# Designing an antibody Fv against ion transport peptide-like from Araneoidea

Target sequence: MLYRAVLVFMMALQIVSCDPWEDKFESVGCKGKYDKYKMAHLERICDECYELYKEQDIHLDCRSHCFGSGTFFKCMESVALSELRKQQVLHSWDILRRVN

Starting Fv, numbered sequentially along each chain: VH: EVQLQQSGPELVQPGASVKISCKTSGYNFATHVVHWVKQSHGKSLEWIGGIHPRVDRTSYKQSFKDKATLTVDKSSSTAYMELNSLTSEDSAVYYCATMMFDYWGQGTLVTVSA VL: DILLTQSPAILSVSPGERVSFSCRASQSVLILLHWFQQRINGSPRLLIEYASDLESGIPSRFSGSGSGTDFTLTINSVESEDIADYYCQQLWSTPYTFGSGTKLEIK

The predicted pose of the binder on its target:
């Protein structure tokens, strides 16, 4: 009984540790504080930008260096955010990138 | 090649209006904010505002909200700035610039004289 | 409005010297700071975007550093063609303010 409970617990730990947003956070080079909703927010900017430009390079360039390329900022301005929404995006950007 | 071509110099009387054009080429006009910047003689640059052509959204520095009006004509890829109720304090060179400030027009000199 | 304080107002150096321009923001602008060169009778020319990224076509003797509130533009070895006014600009929030400028003179 204990052996089976340990196996189920270990399998549950594997499932919980497989967060596709945290994998994406690491793969684009973010080193700040991981936050799933902030990641999704910045990813949406890049996706909307791709819909405007339809250029293959947008997908990679927008996300590169934890959204730290000129392409990300071009995308942010192109999607015509209000000032309030721009400040929210920049706050998310800072949290995802800031190393203590 | 990205180019911004501004209309020529203006000599105007106080109280008049002037409309400056900025014709663009070499990039997607509809998705790029056009910025406008003022530079009085011997002084620094002052951001006036910007306009996003696709959604027709404008943003202005507070001091210019009643002075400047930004518009676009998407069919000609041209941005416009109208300055109203001109005074001697409005005498300056006015620039248009692309969304990232990486390309600038040649400037338009506006001189307001009695 | 975010105030950008540039210092000094005038830099006077000899050809080949290393020179640095200072820009200090009244609040953090993260890395959203640009540097411009303006020669006499010319339009502003973007040199450095986002604090440290050298614009295409700008000589490698130019470099930028800093983040938050304190930023530096450096010319490693000044050339006569570098005679100009230099401005910083923040793009953190509207209005997108510019610094007062630093004039570079060559002795």
């Amino acid at each position: 009984m204990l052996y089976r409970a340990v196996l189920v617990f270990m399998m549950a730990l594997q499932i919980v540790s497989c967060d596709p947003w945290e994998d994406k956070f690491e793969s684009v080079g973010c080193k700040g504080k991981y936050d799933k909703y902030k990641m999704a927010h910045l990813e949406r900017i890049c996706d909307e930008c791709y819909e405007l430009y339809k250029e293959q390079d947008i997908h990679l360039d927008c996300r590169s260096h934890c959204f730290g390329s000129g392409t990300f900022f071009k995308c942010m301005e192109s999607v015509a955010l209000s000032e309030l929404r721009k400040q929210q995006v920049l706050h998310s950007w800072d949290i995802l990138r800031r190393v203590n | 090649e990205v180019q911004l071509q501004q209309s020529g110099p203006e000599l105007v009387q106080p109280g008049a209006s002037v409309k400056i054009s900025c014709k663009t080429s070499g990039y997607n006009f509809a998705t790029h904010v056009v910025h406008w910047v003022k530079q009085s003689h011997g002084k620094s640059l002052e951001w006036i505002g910007g306009i996003h052509p696709r959604v027709d959204r404008t943003s202005y520095k507070q001091s210019f909200k009643d002075k400047a009006t930004l518009t676009v004509d998407k069919s000609s890829s041209t941005a416009y700035m109208e300055l109203n109720s001109l005074t001697s304090e409005d005498s300056a060179v006015y620039y248009c610039a692309t969304m990232m400030f990486d390309y600038w027009g040649q400037g338009t000199l506006v001189t307001v004289s009695a | 409005d975010i105030l950008l304080t540039q210092s000094p107002a005038i830099l006077s150096v000899s050809p080949g010297e290393r020179v640095s321009f200072s820009c200090r923001a009244s609040q953090s602008v993260l890395i959203l700071l640009h540097w411009f060169q303006q020669r006499i009778n010319g339009s502003p020319r973007l040199l450095i975007e986002y604090a440290s990224d050298l614009e295409s076509g700008i000589p490698s003797r130019f470099s930028g550093s800093g983040s938050g509130t304190d930023f530096t533009l450096t010319i490693n070895s000044v050339e006569s063609e570098d005679i100009a006014d230099y401005y910083c600009q923040q793009l953190w929030s509207t209005p997108y303010t510019f610094g007062s400028g630093t004039k570079l003179e060559i002795k």

All structures and effects here come from a structure prediction model, and real binding may differ.

## Heavy-chain R57K

Heavy-chain R57K is predicted to be neutral, so the starting design remains the running best. In CDR-H2, R57 hydrogen bonds to the backbone of target loop residues A80 and L81. Lysine keeps the positive charge but only grazes these residues and target S82, which suggests that the bonds contribute little overall.

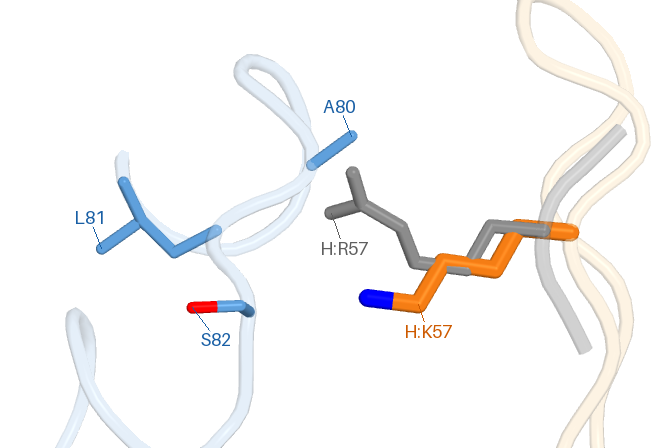
Heavy-chain R57K near target A80, L81 and S82, with the old side chain gray, the new one orange and target residues blue. Throughout, dashed lines are the polar contacts of just the one model drawn; the text follows the consensus of the predictions, so the two can differ.

## Heavy-chain R57Q

With heavy-chain R57Q, predicted affinity rises, and this mutant becomes the running best. Glutamine also gives up the bonds to target A80 and L81, only brushing the loop. As with lysine, heavy-chain M99 loses its packing against target K74. The similar contacts of the two mutants leave the gain unexplained.

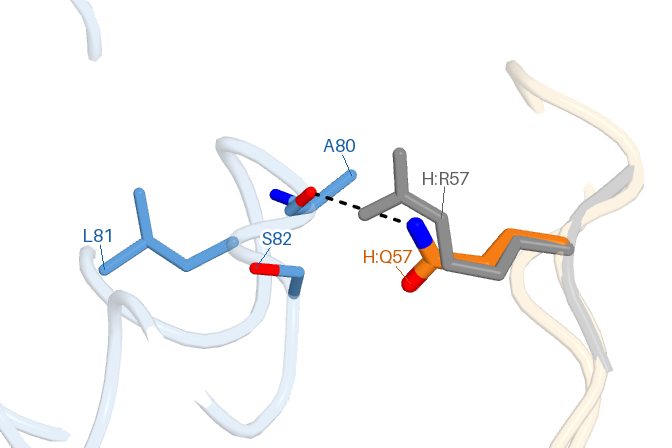
Heavy-chain R57Q beside target A80, L81 and S82.

## Heavy-chain H32N

Heavy-chain H32N is computed to be unfavorable. The CDR-H1 histidine both rests against target Y53 and hydrogen bonds to it, whereas asparagine makes no lasting contact. Heavy-chain V33 and H35 also lose touch with target E77, although heavy-chain M99 gains packing. Asparagine can form hydrogen bonds, so the ring's shape and reach are probably what it fails to replace.

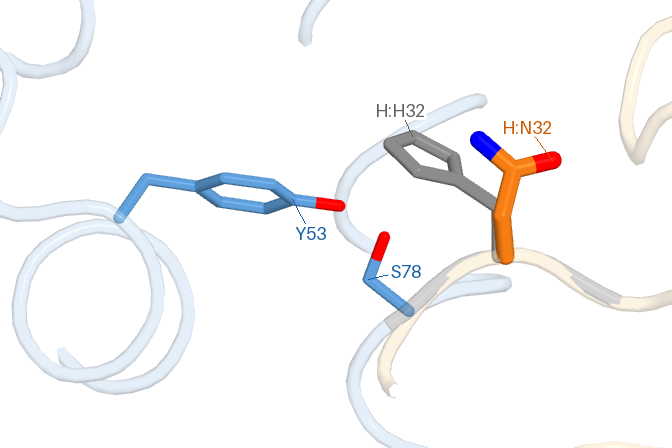
Heavy-chain H32N with target Y53 and S78.

## Heavy-chain H52D

Predicted affinity falls sharply with heavy-chain H52D. In CDR-H2, H52 hydrogen bonds to the backbone of target E77 and S78 and lies against S78 and A80. The mutant cannot be placed reliably on the target, so its contacts are unknown. Plausibly, aspartate cannot donate the same bonds, and its negative charge is unwelcome near backbone carbonyls and target E77.

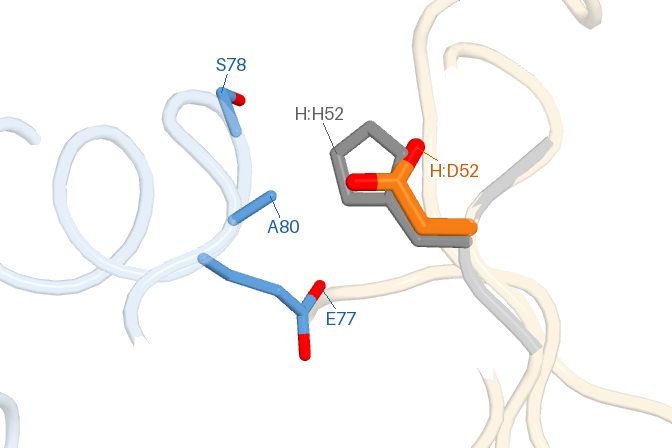
Heavy-chain H52D laid onto the earlier design's pose, with target E77, S78 and A80.

## Heavy-chain T31L + M100S

Heavy-chain T31L + M100S is predicted to be beneficial, and both substitutions enter the running best. In CDR-H1, leucine gives up threonine's hydrogen bond to target Y53 but keeps the packing against target L52 and Y53 and the backbone bond to target S78. In CDR-H3, serine trades methionine's packing against target K74 and E77 for a hydrogen bond to E77. Light-chain I31 also gains contact with target F73.

Leucine may suit its hydrophobic neighbors, and serine its charged ones, but neither substitution can be credited alone.

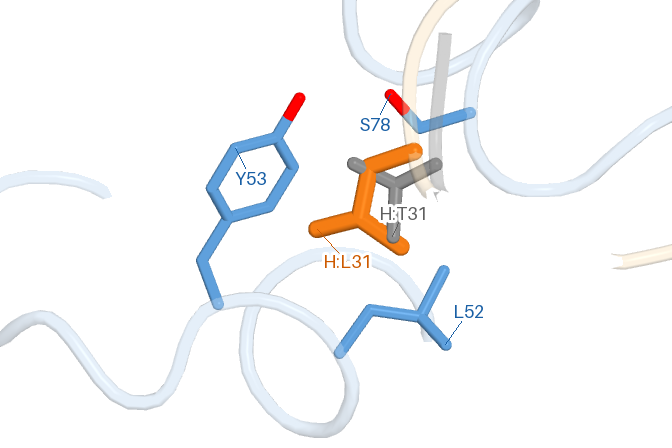
Heavy-chain T31L against target L52, Y53 and S78.

## Light-chain W92F

Light-chain W92F raises predicted affinity and is carried forward. This CDR-L3 position keeps its backbone bonds to target K86 and Q87 and its packing against Q87 and L90. Tryptophan's side-chain hydrogen bond to Q87 disappears, while the backbone of light-chain T94 gains one to target E83. The smaller ring may let the loop settle more comfortably against the helix.

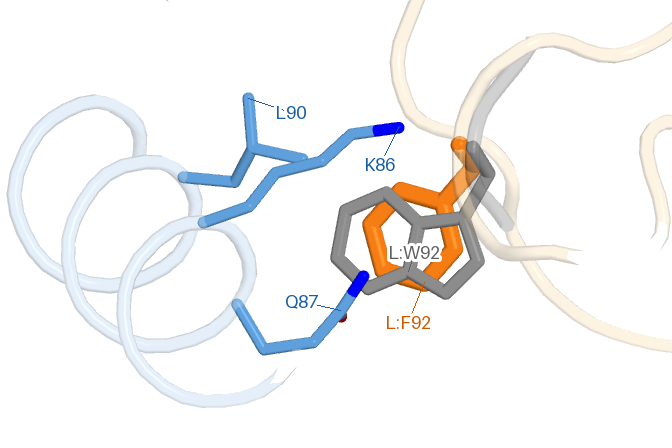
Light-chain W92F with target K86, Q87 and L90.

## Light-chain T94S

Predicted affinity is essentially unchanged by light-chain T94S, and the running best keeps threonine. Serine preserves the CDR-L3 backbone bond to target E83 but loses the packing against it. Threonine's extra methyl group therefore seems to matter little.

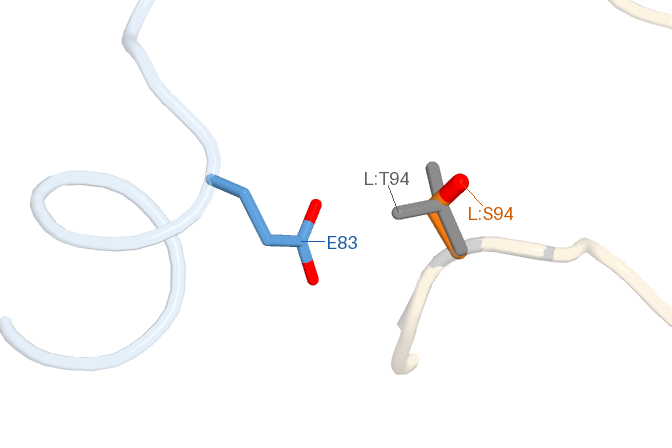
Light-chain T94S beside target E83.

## Light-chain L30E

Light-chain L30E is computed to be strongly unfavorable. The CDR-L1 leucine nestles against target L90, W93 and D94. Glutamate still touches W93 and forms a salt bridge with target R97, but it leaves L90 and brings a negative charge close to D94. Light-chain F92 also loses its packing against target Q87. The salt bridge apparently cannot pay for the repulsion and lost hydrophobic contact.

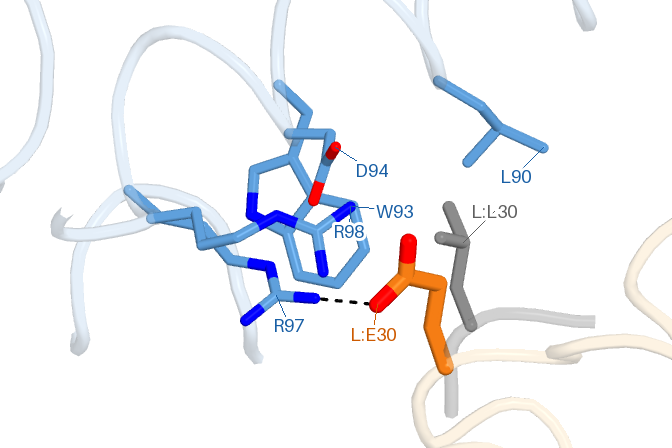
Light-chain L30E among target L90, W93, D94, R97 and R98.

## Light-chain Y96R

Light-chain Y96R leaves predicted affinity about level and is not kept. The CDR-L3 tyrosine hydrogen bonds to target K86. Arginine instead forms a salt bridge with target E77 while sitting near the like charge of K86. Heavy-chain V33, H35 and H52 lose contacts with E77, while heavy-chain M99 and light-chain T94 gain contacts with the target. These gains and losses seem to cancel.

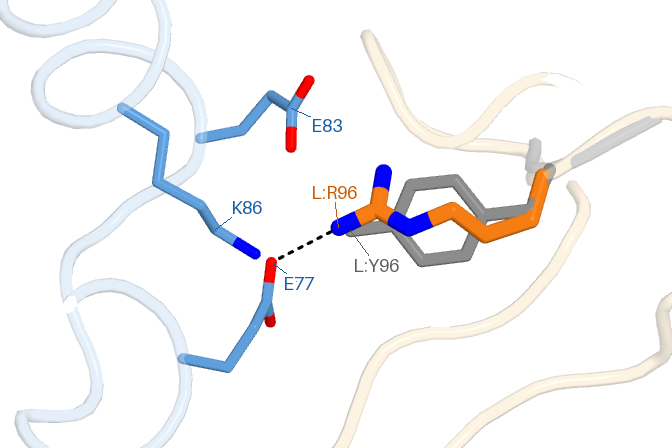
Light-chain Y96R with target E77, E83 and K86.

## Heavy-chain V33R + light-chain L30H

Heavy-chain V33R + light-chain L30H brings a large fall in predicted affinity. In CDR-H1, arginine retains valine's packing against target E77, adding a salt bridge to it and a bond to the backbone of target L81. However, heavy-chain H35 loses its bond to E77, and light-chain F92 its backbone bond to target K86. Light-chain H30 touches target W93 and D94 but misses L90, as glutamate did. Either substitution could be responsible.

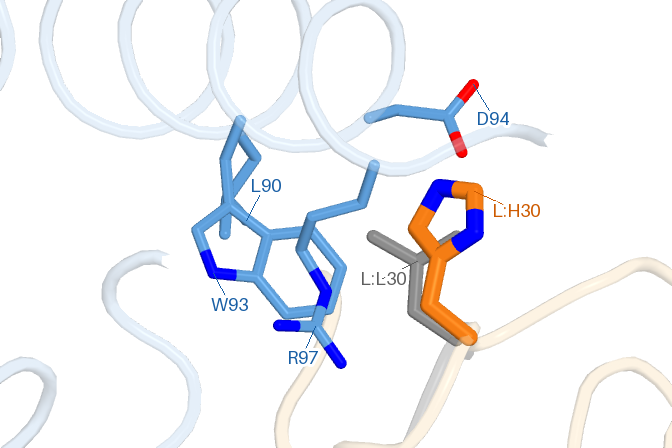
Light-chain L30H with target L90, W93, D94 and R97.

## Heavy-chain H52T + R54S

Heavy-chain H52T + R54S is predicted to be deleterious. Threonine only skims target L81, abandoning histidine's contacts with target E77, S78 and A80. Serine replaces neither arginine's packing against target L52 nor its bond to the S78 backbone, and heavy-chain V55 loses contact with A80. Heavy-chain S100 gains bonds to E77, but the shorter side chains together appear to loosen the grip of CDR-H2.

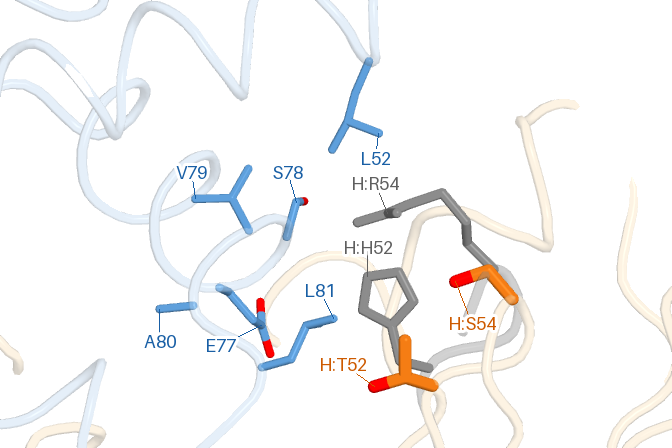
Heavy-chain H52T + R54S with target L52, E77, S78, V79, A80 and L81.

## Heavy-chain Q57R

The reversion heavy-chain Q57R is computed to be neutral, so glutamine stays. In the running best, Q57 now hydrogen bonds to the backbone of target A80. Arginine bonds to both A80 and L81 and adds packing against A80, without a predicted benefit. Glutamine's earlier advantage does not reappear, so it may depend on the surrounding sequence.

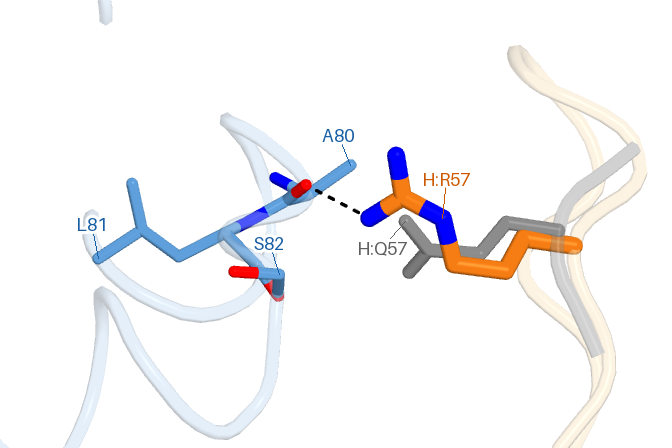
Heavy-chain Q57R beside target A80, L81 and S82.

## Heavy-chain S100R + light-chain L30A

Predicted affinity drops steeply for heavy-chain S100R + light-chain L30A. Heavy-chain S100 lies against target K74 in the running best, whereas arginine finds no stable partner, perhaps because of its bulk or like charge. Light-chain A30 reaches target W93 but neither L90 nor D94. Heavy-chain V33, H35 and H52 also lose contacts with target E77. Both substitutions remove packing, and their effects cannot be separated.

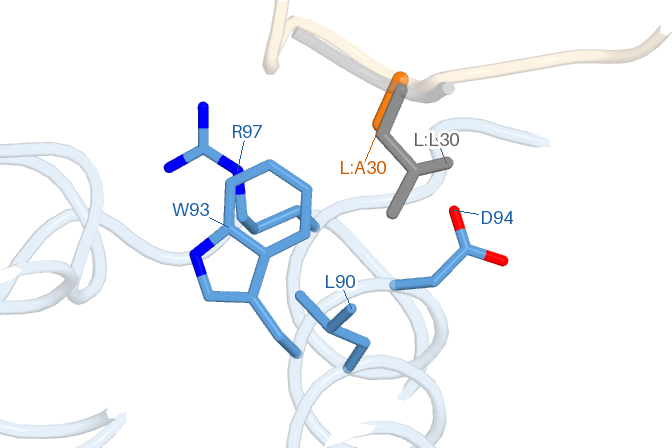
Light-chain L30A with target L90, W93, D94 and R97.

## Heavy-chain M99V

Heavy-chain M99V lowers predicted affinity. The CDR-H3 methionine makes only glancing contact with target K74, and valine presses against target E77. Yet heavy-chain V33 and H35 lose their contacts with E77, and heavy-chain V55 loses target A80. A branched side chain here may displace its neighbors, so even a residue with little direct contact can matter.

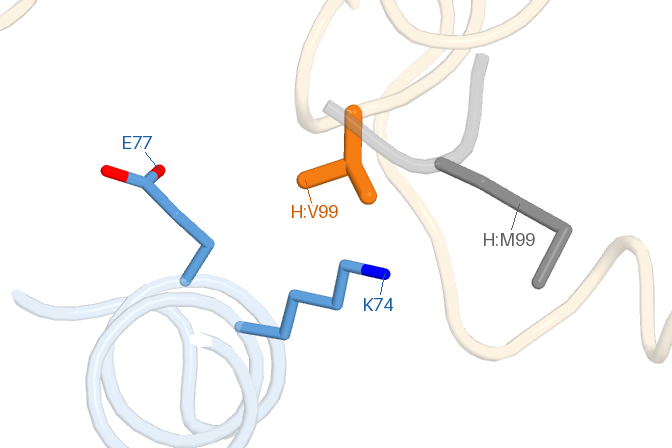
Heavy-chain M99V near target K74 and E77.

## Light-chain Y50N

Light-chain Y50N makes no clear difference to predicted affinity and is not adopted. The CDR-L2 tyrosine covers target G70 and F73, while asparagine touches only F73. The aromatic ring and its contact with G70 thus appear dispensable.

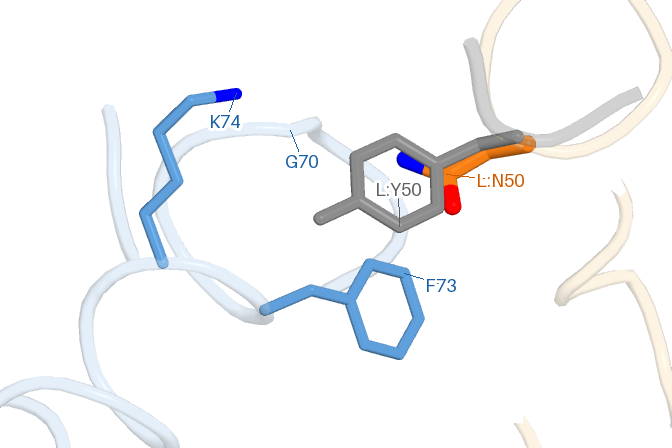
Light-chain Y50N with target G70, F73 and K74.

## Heavy-chain S100R + light-chain I31N

Heavy-chain S100R + light-chain I31N is computed to be unfavorable. Arginine again loses serine's contact with target K74. In CDR-L1, isoleucine touches target F73 and W93, but the polar asparagine keeps only W93. The salt bridge from light-chain E49 to K74 disappears, as does the bond from heavy-chain H35 to target E77.

Neither substitution is isolated. Still, the loss is smaller than when S100R accompanies light-chain L30A, suggesting that L30A costs more than I31N.

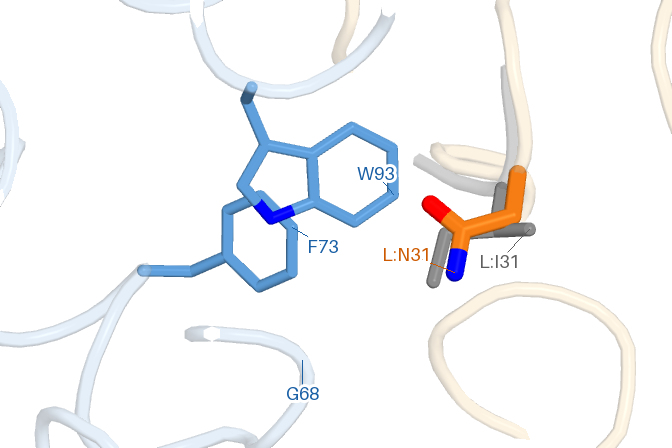
Light-chain I31N with target G68, F73 and W93.

## Light-chain L30W + Y96K

Light-chain L30W + Y96K is predicted to be strongly deleterious. Tryptophan keeps leucine's contacts with target L90 and D94 but loses W93. Lysine replaces tyrosine's hydrogen bond to target K86 with a like charge nearby, and it lacks the salt bridge to target E77 that arginine made. Heavy-chain L31, V33 and H52 also lose contacts with target E77 or S78. Poor fit and repulsion may both contribute.

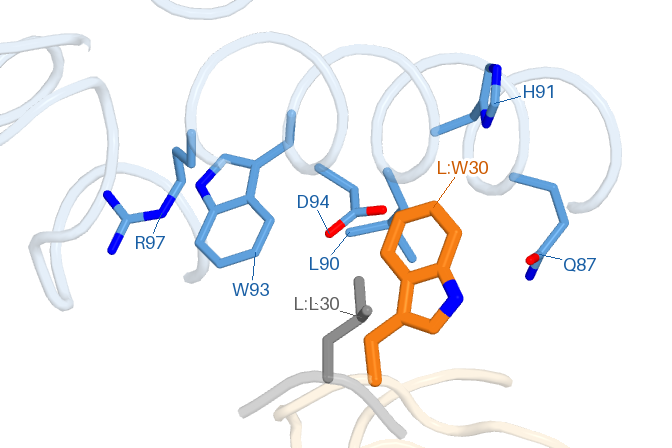
Light-chain L30W among target Q87, L90, H91, W93, D94 and R97.

## The resulting design

The best design overall carries heavy-chain T31L + R57Q + M100S and light-chain W92F. Its predicted affinity is far above that of the starting design, and its interface is modelled with confidence.

Final sequence: VH: EVQLQQSGPELVQPGASVKISCKTSGYNFALHVVHWVKQSHGKSLEWIGGIHPRVDQTSYKQSFKDKATLTVDKSSSTAYMELNSLTSEDSAVYYCATMSFDYWGQGTLVTVSA VL: DILLTQSPAILSVSPGERVSFSCRASQSVLILLHWFQQRINGSPRLLIEYASDLESGIPSRFSGSGSGTDFTLTINSVESEDIADYYCQQLFSTPYTFGSGTKLEIK

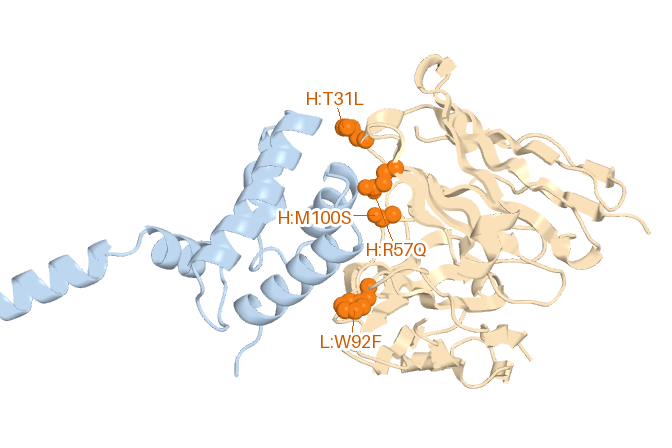
The whole final complex, with the target pale blue, the binder pale orange and side chains that differ from the start as orange spheres.

## What this target wants from a binder

On the light chain, the predictions favor hydrophobic side chains against target F73, L90 and W93, supplied by L30, I31 and L32. Leucine at position 30 spans target L90, W93 and D94. Every replacement loses L90 or W93 and belongs to a much poorer mutant, although only glutamate is tested alone. Phenylalanine is preferred to tryptophan at light-chain position 92, where CDR-L3 bonds to the target helix largely through its backbone.

On the heavy chain, the predictions favor histidine at position 32 against target Y53 and at position 52 against target E77, S78 and A80. Leucine at 31 and serine at 100 are favored as a pair, and methionine is preferred to valine at 99. Heavy-chain position 57 and light-chain positions 50, 94 and 96 each tolerate at least some change.

The predictions argue against acidic residues at light-chain 30 and heavy-chain 52 and, less directly, against arginine at heavy-chain 100. They also caution against choosing a substitution for its salt bridge alone: each mutant that gains one loses contacts elsewhere, and none improves predicted affinity.